The target is a HEPN domain-containing protein from Bacteroidales.

Target sequence: MNDELRKEIIQYRMESAEALLKEIDSHINNGFYNTAVNRMYYACFYSVSALLLHHLVDGVKTHEGVRQMFGKHFVTTGLLPKDFGKFYTILFARRSAADYEDFLNYDEQSVRELQPKTEAFIKAVHNLINK

Starting antibody Fv, numbered sequentially along each chain: VH: QVQLQQSGPRLVRPSQTLSLTCAISGDSDDEFDILYSWIRQSPSRGLEWLGRTDLEFPGMNKYAVSVESRITVNPDTSRNQFTLQLNSVTPEDTALYYCARNSSILDLKFADDYWGQGTLVTVSS VL: QSALTQPASVSGSPGQSITISCTGTSSDVGRLYYIHWYQQHPDKAPKVLLYEASKRPSGVSSRFSGSKSGNTASLTISGLQAEDQADYHCQSGGILASWVFGGGTKLTVL

In silico complex, binder last:
């Protein structure tokens, strides 16, 4: 892959994550808790996909592939805390349509506890990209 | 295998909104960074890319400058489809309209590899 | 300029080689942009012929080759055949940029 093209794709993914983050307060304030959790997943997902591309992890085309390579390259290695691996896995499971529909009863407190963890996750991932 | 099926009216009056739908079948539900486009073709202008969307993240939609003030592309992930809306049409918008699918951004092996069947839209009074 | 310039028509005889050019500005054809080629027969949707200037999808004959130099991409068809009579379109675009087609080239096989 051309280095400049790689940078363009990384930038696209990081911008997507930041745009999703900016919308989370609105979803929570309007009582759209399932939507807020969904957007937290996608924000983390785009950040991790940018991190993988930055570290030359090629050929990752599926959400499951992103989760596996994130654990392999960044969590198991100690480059990121194990708590971020657990957090991503929780959000990933809640992205599933079957699991998501089974747990339509998020309350405001539980969703608001996830938001600062999402922000910390994305900040840590973007700091690794910018090193 | 991926298929794109288009639907929508074939005749639109000037100043009205042209609306087309592209339904997607045969795709994987776990793939990401798949981009979908609307493209039109006329004898005088040839192929003209109008815009693209990402079904999972429409906030990063991009439109051609020539139509950006009049165009909206709306994904509908629940129905696995996306729509084109082109406002305030004139006879110059008469064309054969296509929807198309690009592969995953990471694959980069080709551009628009799946095309709809085409819809000839005539704009006249 | 965002427009890509192609010759309106080219012609050749069976067995010959022909080249179709696609010229734009550095912002259209430069190192941050994909260049793709499409073949379109009458009453059919375009089909990807080459991607990333020179790469062939599975099933595309090695008679089709491509290159890019400066602000010009070139499609070369060797061993010209009657079935090659079609319209040929180039396209450029980047991930964050608008995508642009050339004006198209009608190839006639004499």

All structures and outcomes here are computed predictions, and none has been confirmed by experiment.

The first design makes heavy-chain D33Y in the starting Fv, the initial reference, replacing a CDR-H1 aspartate that forms a salt bridge with target R13. The modelled interface deteriorates. No reliable pose emerges, so loss of the charge pair is only a likely cause.

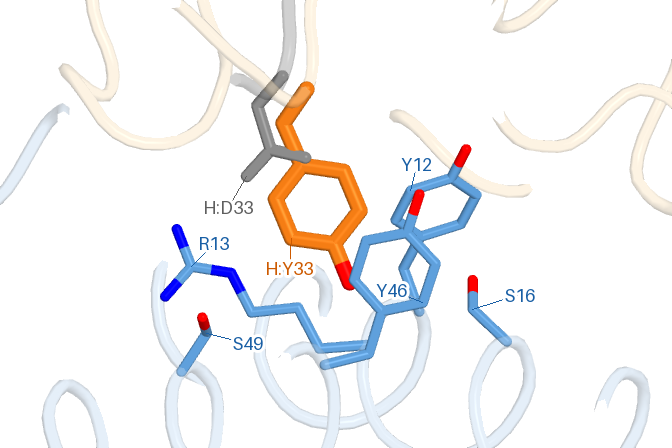
Heavy-chain D33Y near target R13 and Y46, with the old side chain gray, the new one orange and target residues blue. Throughout, dashed lines are the polar contacts of just the one model drawn; only those that persist from model to model count as bonds in the text.

Heavy-chain E56Y replaces a CDR-H2 glutamate that hydrogen-bonds to target H63. The substitution is expected to reduce affinity. The complex is too uncertain to show what the tyrosine touches.

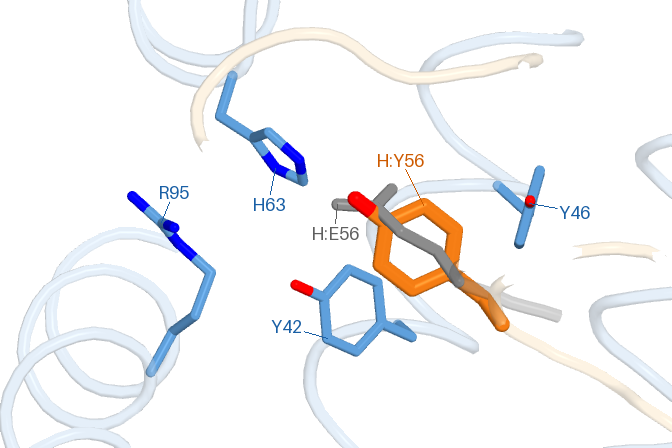
Heavy-chain E56Y near target Y42, H63 and R95.

Heavy-chain E31W+F32V+F57H alters two loops. E31 grazes target K61, F32 sits among target F45, V60 to H63 and V66, and F57 covers target S16, A19, L20 and Y46. Predicted affinity is about the same, and the reference stays. W31 packs against K61, while V32 loses V60 and V66 and H57 loses A19, so gains and losses may cancel.

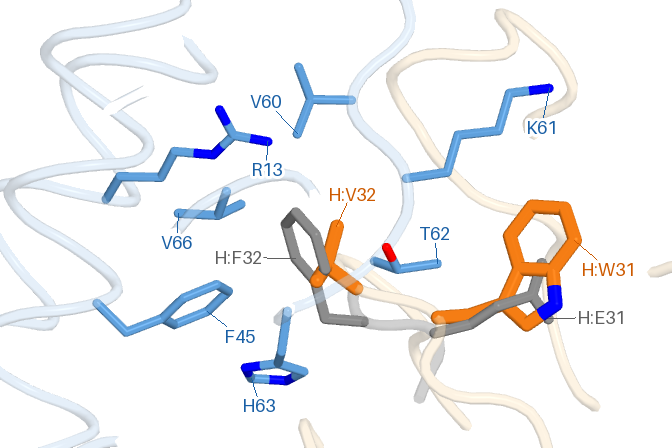
Heavy-chain E31W+F32V near target F45, K61 and V66.

Heavy-chain D33E lengthens the acid paired with target R13 by one methylene. The modelled interface improves greatly, and this becomes the reference. E33 keeps the salt bridge and adds packing against target Y12 and R13. The extra reach probably lets it lie against the helix while still pairing its charge.

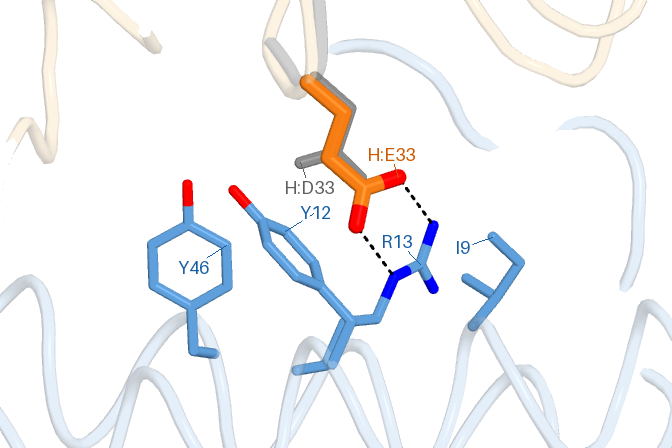
Heavy-chain D33E near target Y12 and R13.

Heavy-chain E56M removes the carboxylate from a residue that touches target Y42 and hydrogen-bonds to target H63. Predicted affinity falls sharply. M56 contacts target R39 instead, and heavy-chain D30 loses some contact with target H63 and E64. Giving up a polar anchor for a nonpolar side chain may shift the pose.

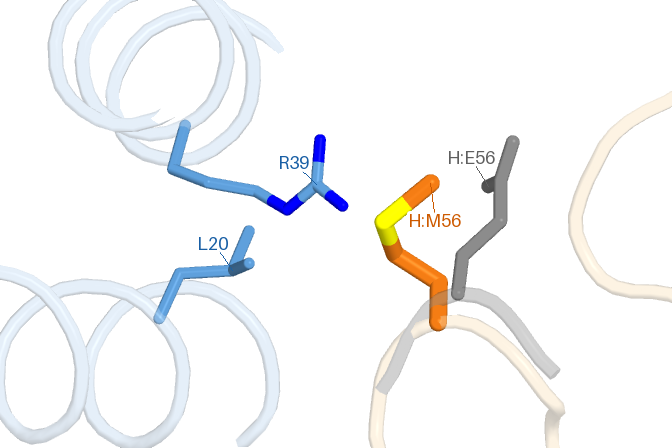
Heavy-chain E56M near target L20 and R39, with the old binder laid onto the new pose.

Heavy-chain F32Y+E33I is combined with light-chain R31Y. F32 fills the site around target F45 and V66, E33 pairs with target R13, and R31 only brushes target E4. The modelled interface deteriorates badly, leaving no trustworthy pose. Losing the acid at 33 plausibly contributes, but the three effects cannot be separated.

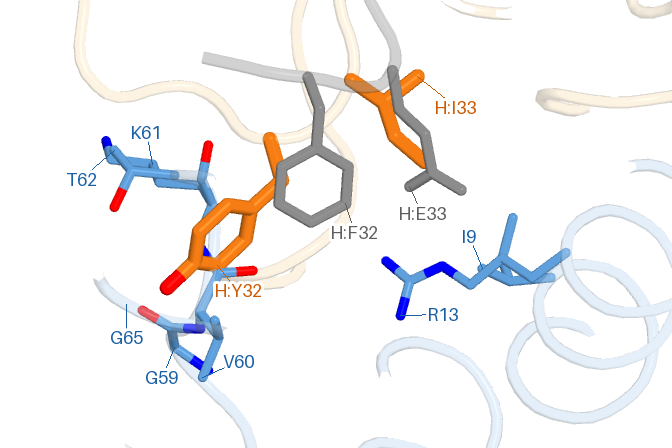
Heavy-chain F32Y+E33I laid onto the earlier design's pose, near target R13, V60 and K61.

Heavy-chain F57N puts a small amide where a ring rests on target S16, A19 and L20. It is expected to enhance affinity and joins E33 in the reference. N57 hydrogen-bonds to target Y12, S16 and Y46 and packs against Y46. A smaller neutral side chain may simply fit better here, whatever the hydrogen bonds add.

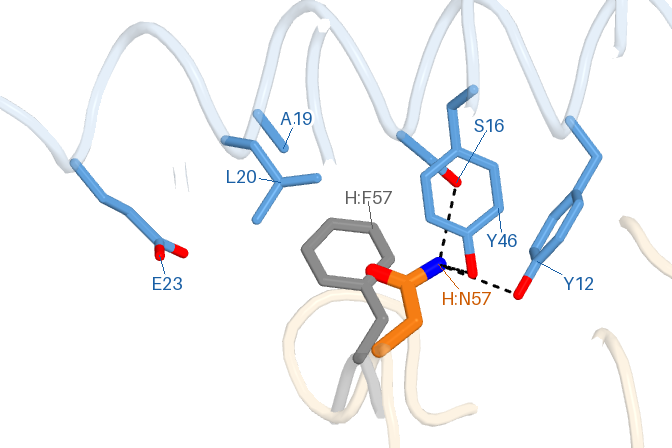
Heavy-chain F57N near target Y12, S16, L20 and Y46.

In CDR-H3, heavy-chain K109R exchanges a lysine lying against target L5 for another basic residue. The modelled interface holds level, and the reference is kept. R109 touches the same leucine, which offers neither residue a charge partner.

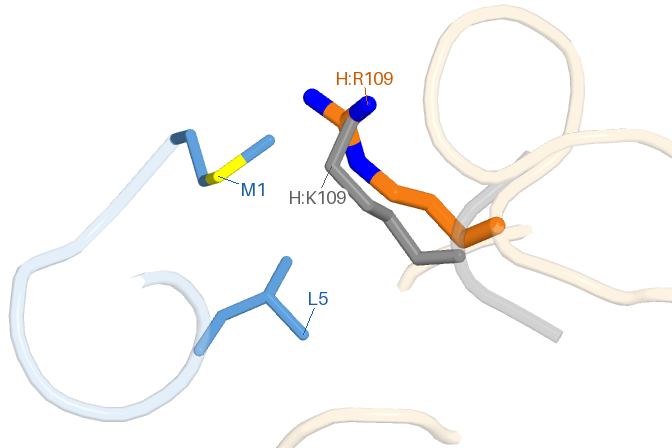
Heavy-chain K109R near target M1 and L5.

Light-chain Y34L replaces a CDR-L1 tyrosine that contacts target L5 and E8 and hydrogen-bonds to E8. Expected affinity hardly moves, so Y34 stays. The leucine retains only L5, suggesting that this bond to E8 is dispensable.

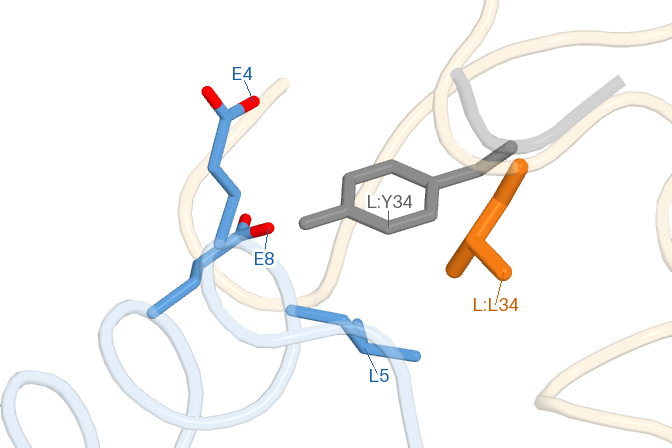
Light-chain Y34L near target L5 and E8.

Heavy-chain K109Y puts a ring in place of the lysine touching target L5. There is no appreciable predicted effect, and K109 remains. Y109 makes no lasting target contact, so this position probably contributes little.

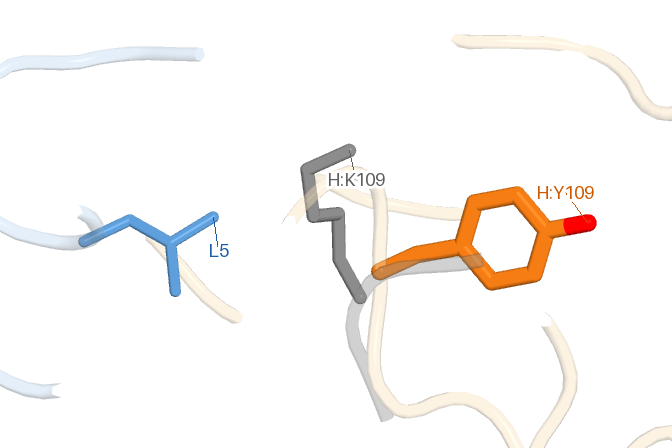
Heavy-chain K109Y near target L5.

Heavy-chain E56Y now comes with light-chain Y33S+L96R. E56 contacts target Y42 and H63, Y33 touches target N2, and L96 in CDR-L3 lies along target E8, Q11 and Y12. The modelled interface is comparable to the reference, which stands. Y56 packs against target R39 and Y42, S33 has no stable contact, and R96 forms salt bridges with target E8 and E15. Those charge pairs might offset the cost seen with E56Y alone, though the background also differs and no substitution is isolated.

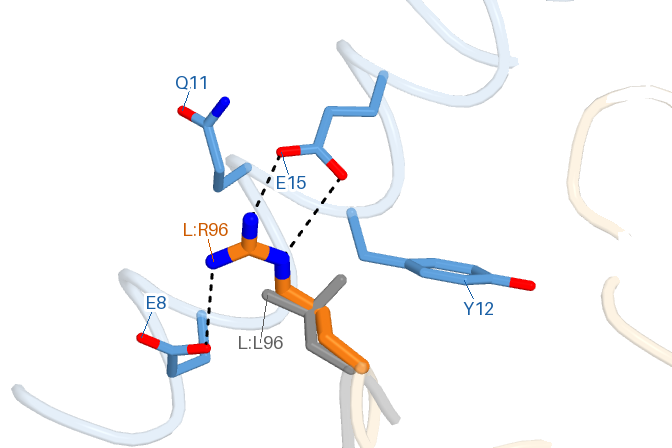
Light-chain L96R near target E8, Y12 and E15.

Heavy-chain S28D+D29P+I105L spans CDR-H1 and CDR-H3. S28 has no consistent partner, D29 skims target R95, and I105 rests on target I9. The modelled interface improves, and all three enter the reference. D28 lightly touches target T62, the P29 backbone hydrogen-bonds to R95, and L105 loses the I9 contact. Proline may hold CDR-H1 in a favorable shape, but the gain can be credited only to the set.

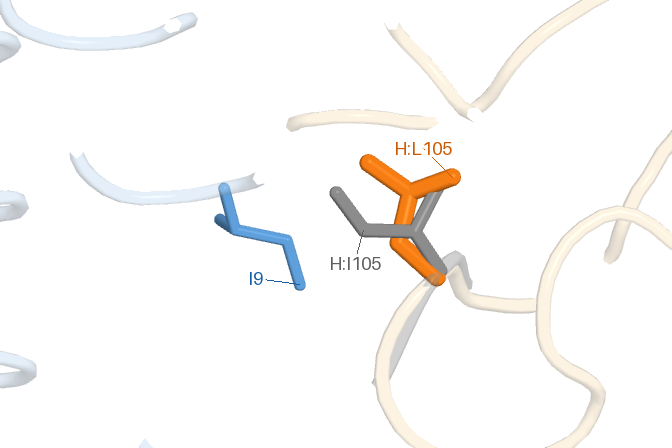
Heavy-chain I105L near target I9.

Heavy-chain E33V puts a short, branched side chain where glutamate packs against target Y12 and pairs with target R13. This is expected to reduce affinity. V33 touches target F45 and Y46 instead, and heavy-chain E56 loses its hydrogen bond to target Y42 and its salt bridge to target R95. Nonpolar packing apparently cannot replace the charge pair with R13.

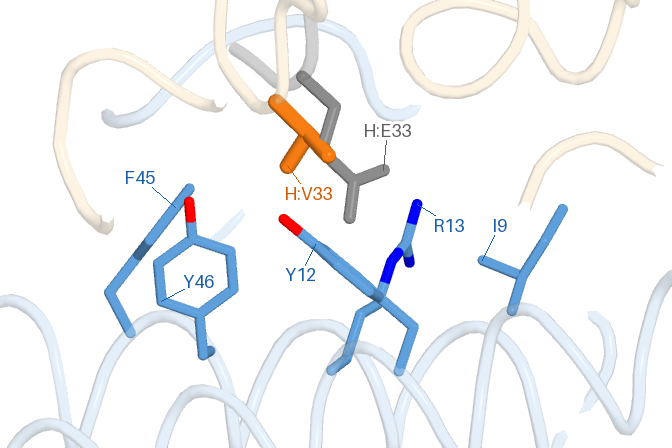
Heavy-chain E33V near target R13, F45 and Y46.

Heavy-chain L106Y enlarges a CDR-H3 residue touching target M1. Predicted affinity is essentially unchanged, so L106 stays. Y106 keeps M1, reaches target D58, G59 and K61, and hydrogen-bonds to the G59 backbone. Contacts lost elsewhere, with target L5 and E8, may balance these additions.

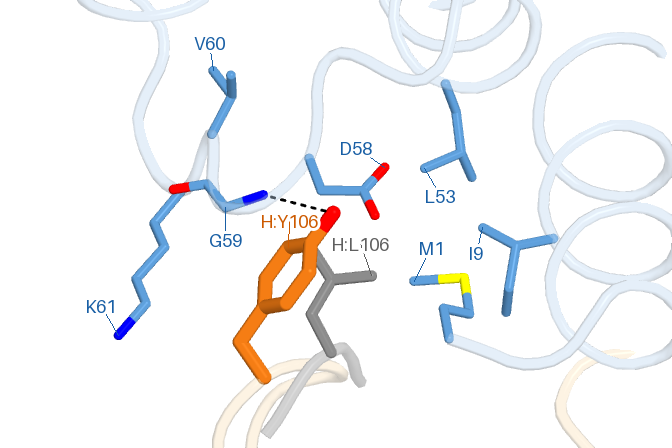
Heavy-chain L106Y near target M1, D58, G59 and K61.

Light-chain L96H replaces the leucine along target E8, Q11 and Y12. The modelled interface neither improves nor deteriorates noticeably, and the reference holds. H96 still packs against E8 and Y12, which may be all this position needs.

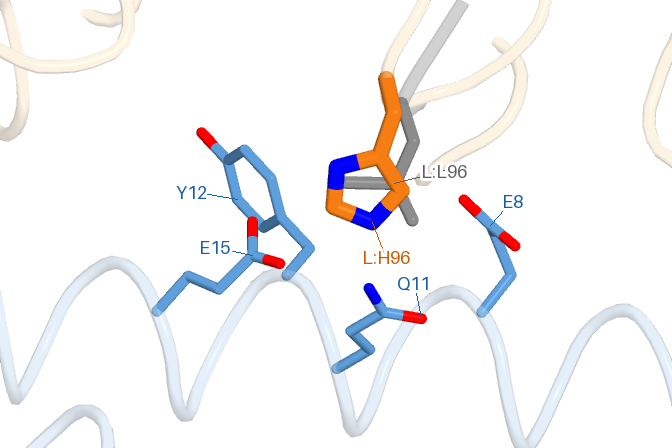
Light-chain L96H near target E8, Q11 and Y12.

Heavy-chain N57I swaps the amide bonded to target Y12, S16 and Y46 for a nonpolar group of similar size. Expected affinity stays level, and N57 is retained. I57 packs against those three residues and target L20, so a compact fit can apparently stand in for the hydrogen bonds.

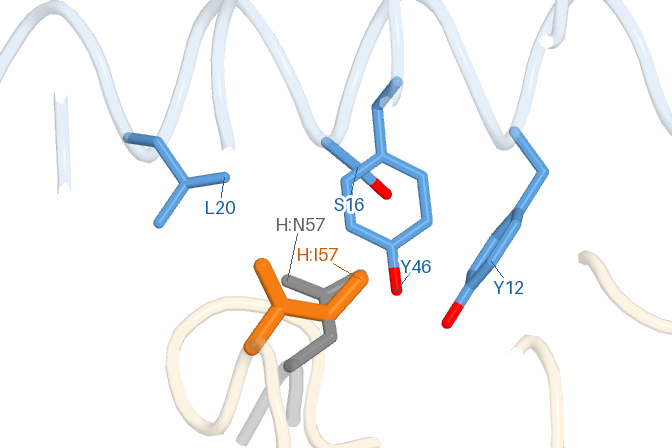
Heavy-chain N57I near target Y12, S16, L20 and Y46.

Heavy-chain N57E brings a negative charge to the same site among target Y12, S16 and Y46. A large drop in affinity is predicted. E57 packs against target S16, L20 and Y46, but lacks the hydrogen bonds and lies close to target E23. Since isoleucine manages without those bonds, charge repulsion is the likelier cause.

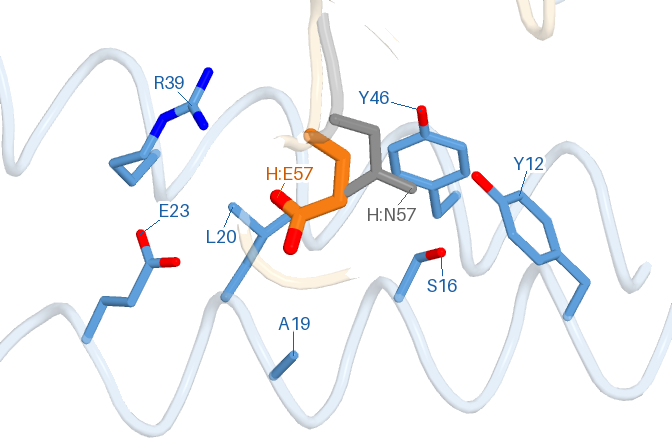
Heavy-chain N57E near target S16, L20, E23 and Y46.

The best design of the series carries heavy-chain S28D+D29P+D33E+F57N+I105L and the starting light chain. Its interface is confidently modelled, and its predicted affinity is far above that of the start.

Final sequence: VH: QVQLQQSGPRLVRPSQTLSLTCAISGDDPDEFEILYSWIRQSPSRGLEWLGRTDLENPGMNKYAVSVESRITVNPDTSRNQFTLQLNSVTPEDTALYYCARNSSLLDLKFADDYWGQGTLVTVSS VL: QSALTQPASVSGSPGQSITISCTGTSSDVGRLYYIHWYQQHPDKAPKVLLYEASKRPSGVSSRFSGSKSGNTASLTISGLQAEDQADYHCQSGGILASWVFGGGTKLTVL

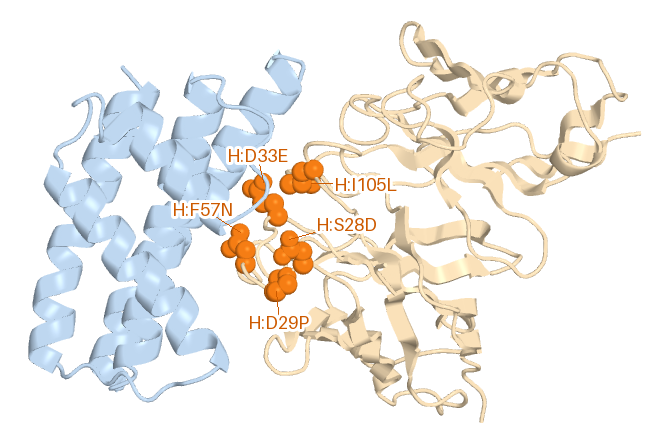
The whole final complex, with the target pale blue, the binder pale orange and side chains that differ from the start as orange spheres.

The predictions favor an interface carried by CDR-H1 and CDR-H2. Heavy-chain 33 needs an acid facing target R13, with glutamate well ahead of aspartate. Heavy-chain 56 favors glutamate among target Y42, H63 and R95, and heavy-chain 57 a compact neutral residue, either asparagine or isoleucine. Heavy-chain D30 and F32 hold the target segment from V60 to V66 through backbone bonds and packing, though neither is varied alone, and heavy-chain S28D+D29P+I105L helps as a group.

Heavy-chain 106 and 109 and light-chain 34 and 96 tolerate the substitutions tried, without predicted gain. The predictions argue against aromatic or aliphatic residues at heavy-chain 33, methionine or an unaccompanied tyrosine at heavy-chain 56, and a negative charge at heavy-chain 57 beside target E23.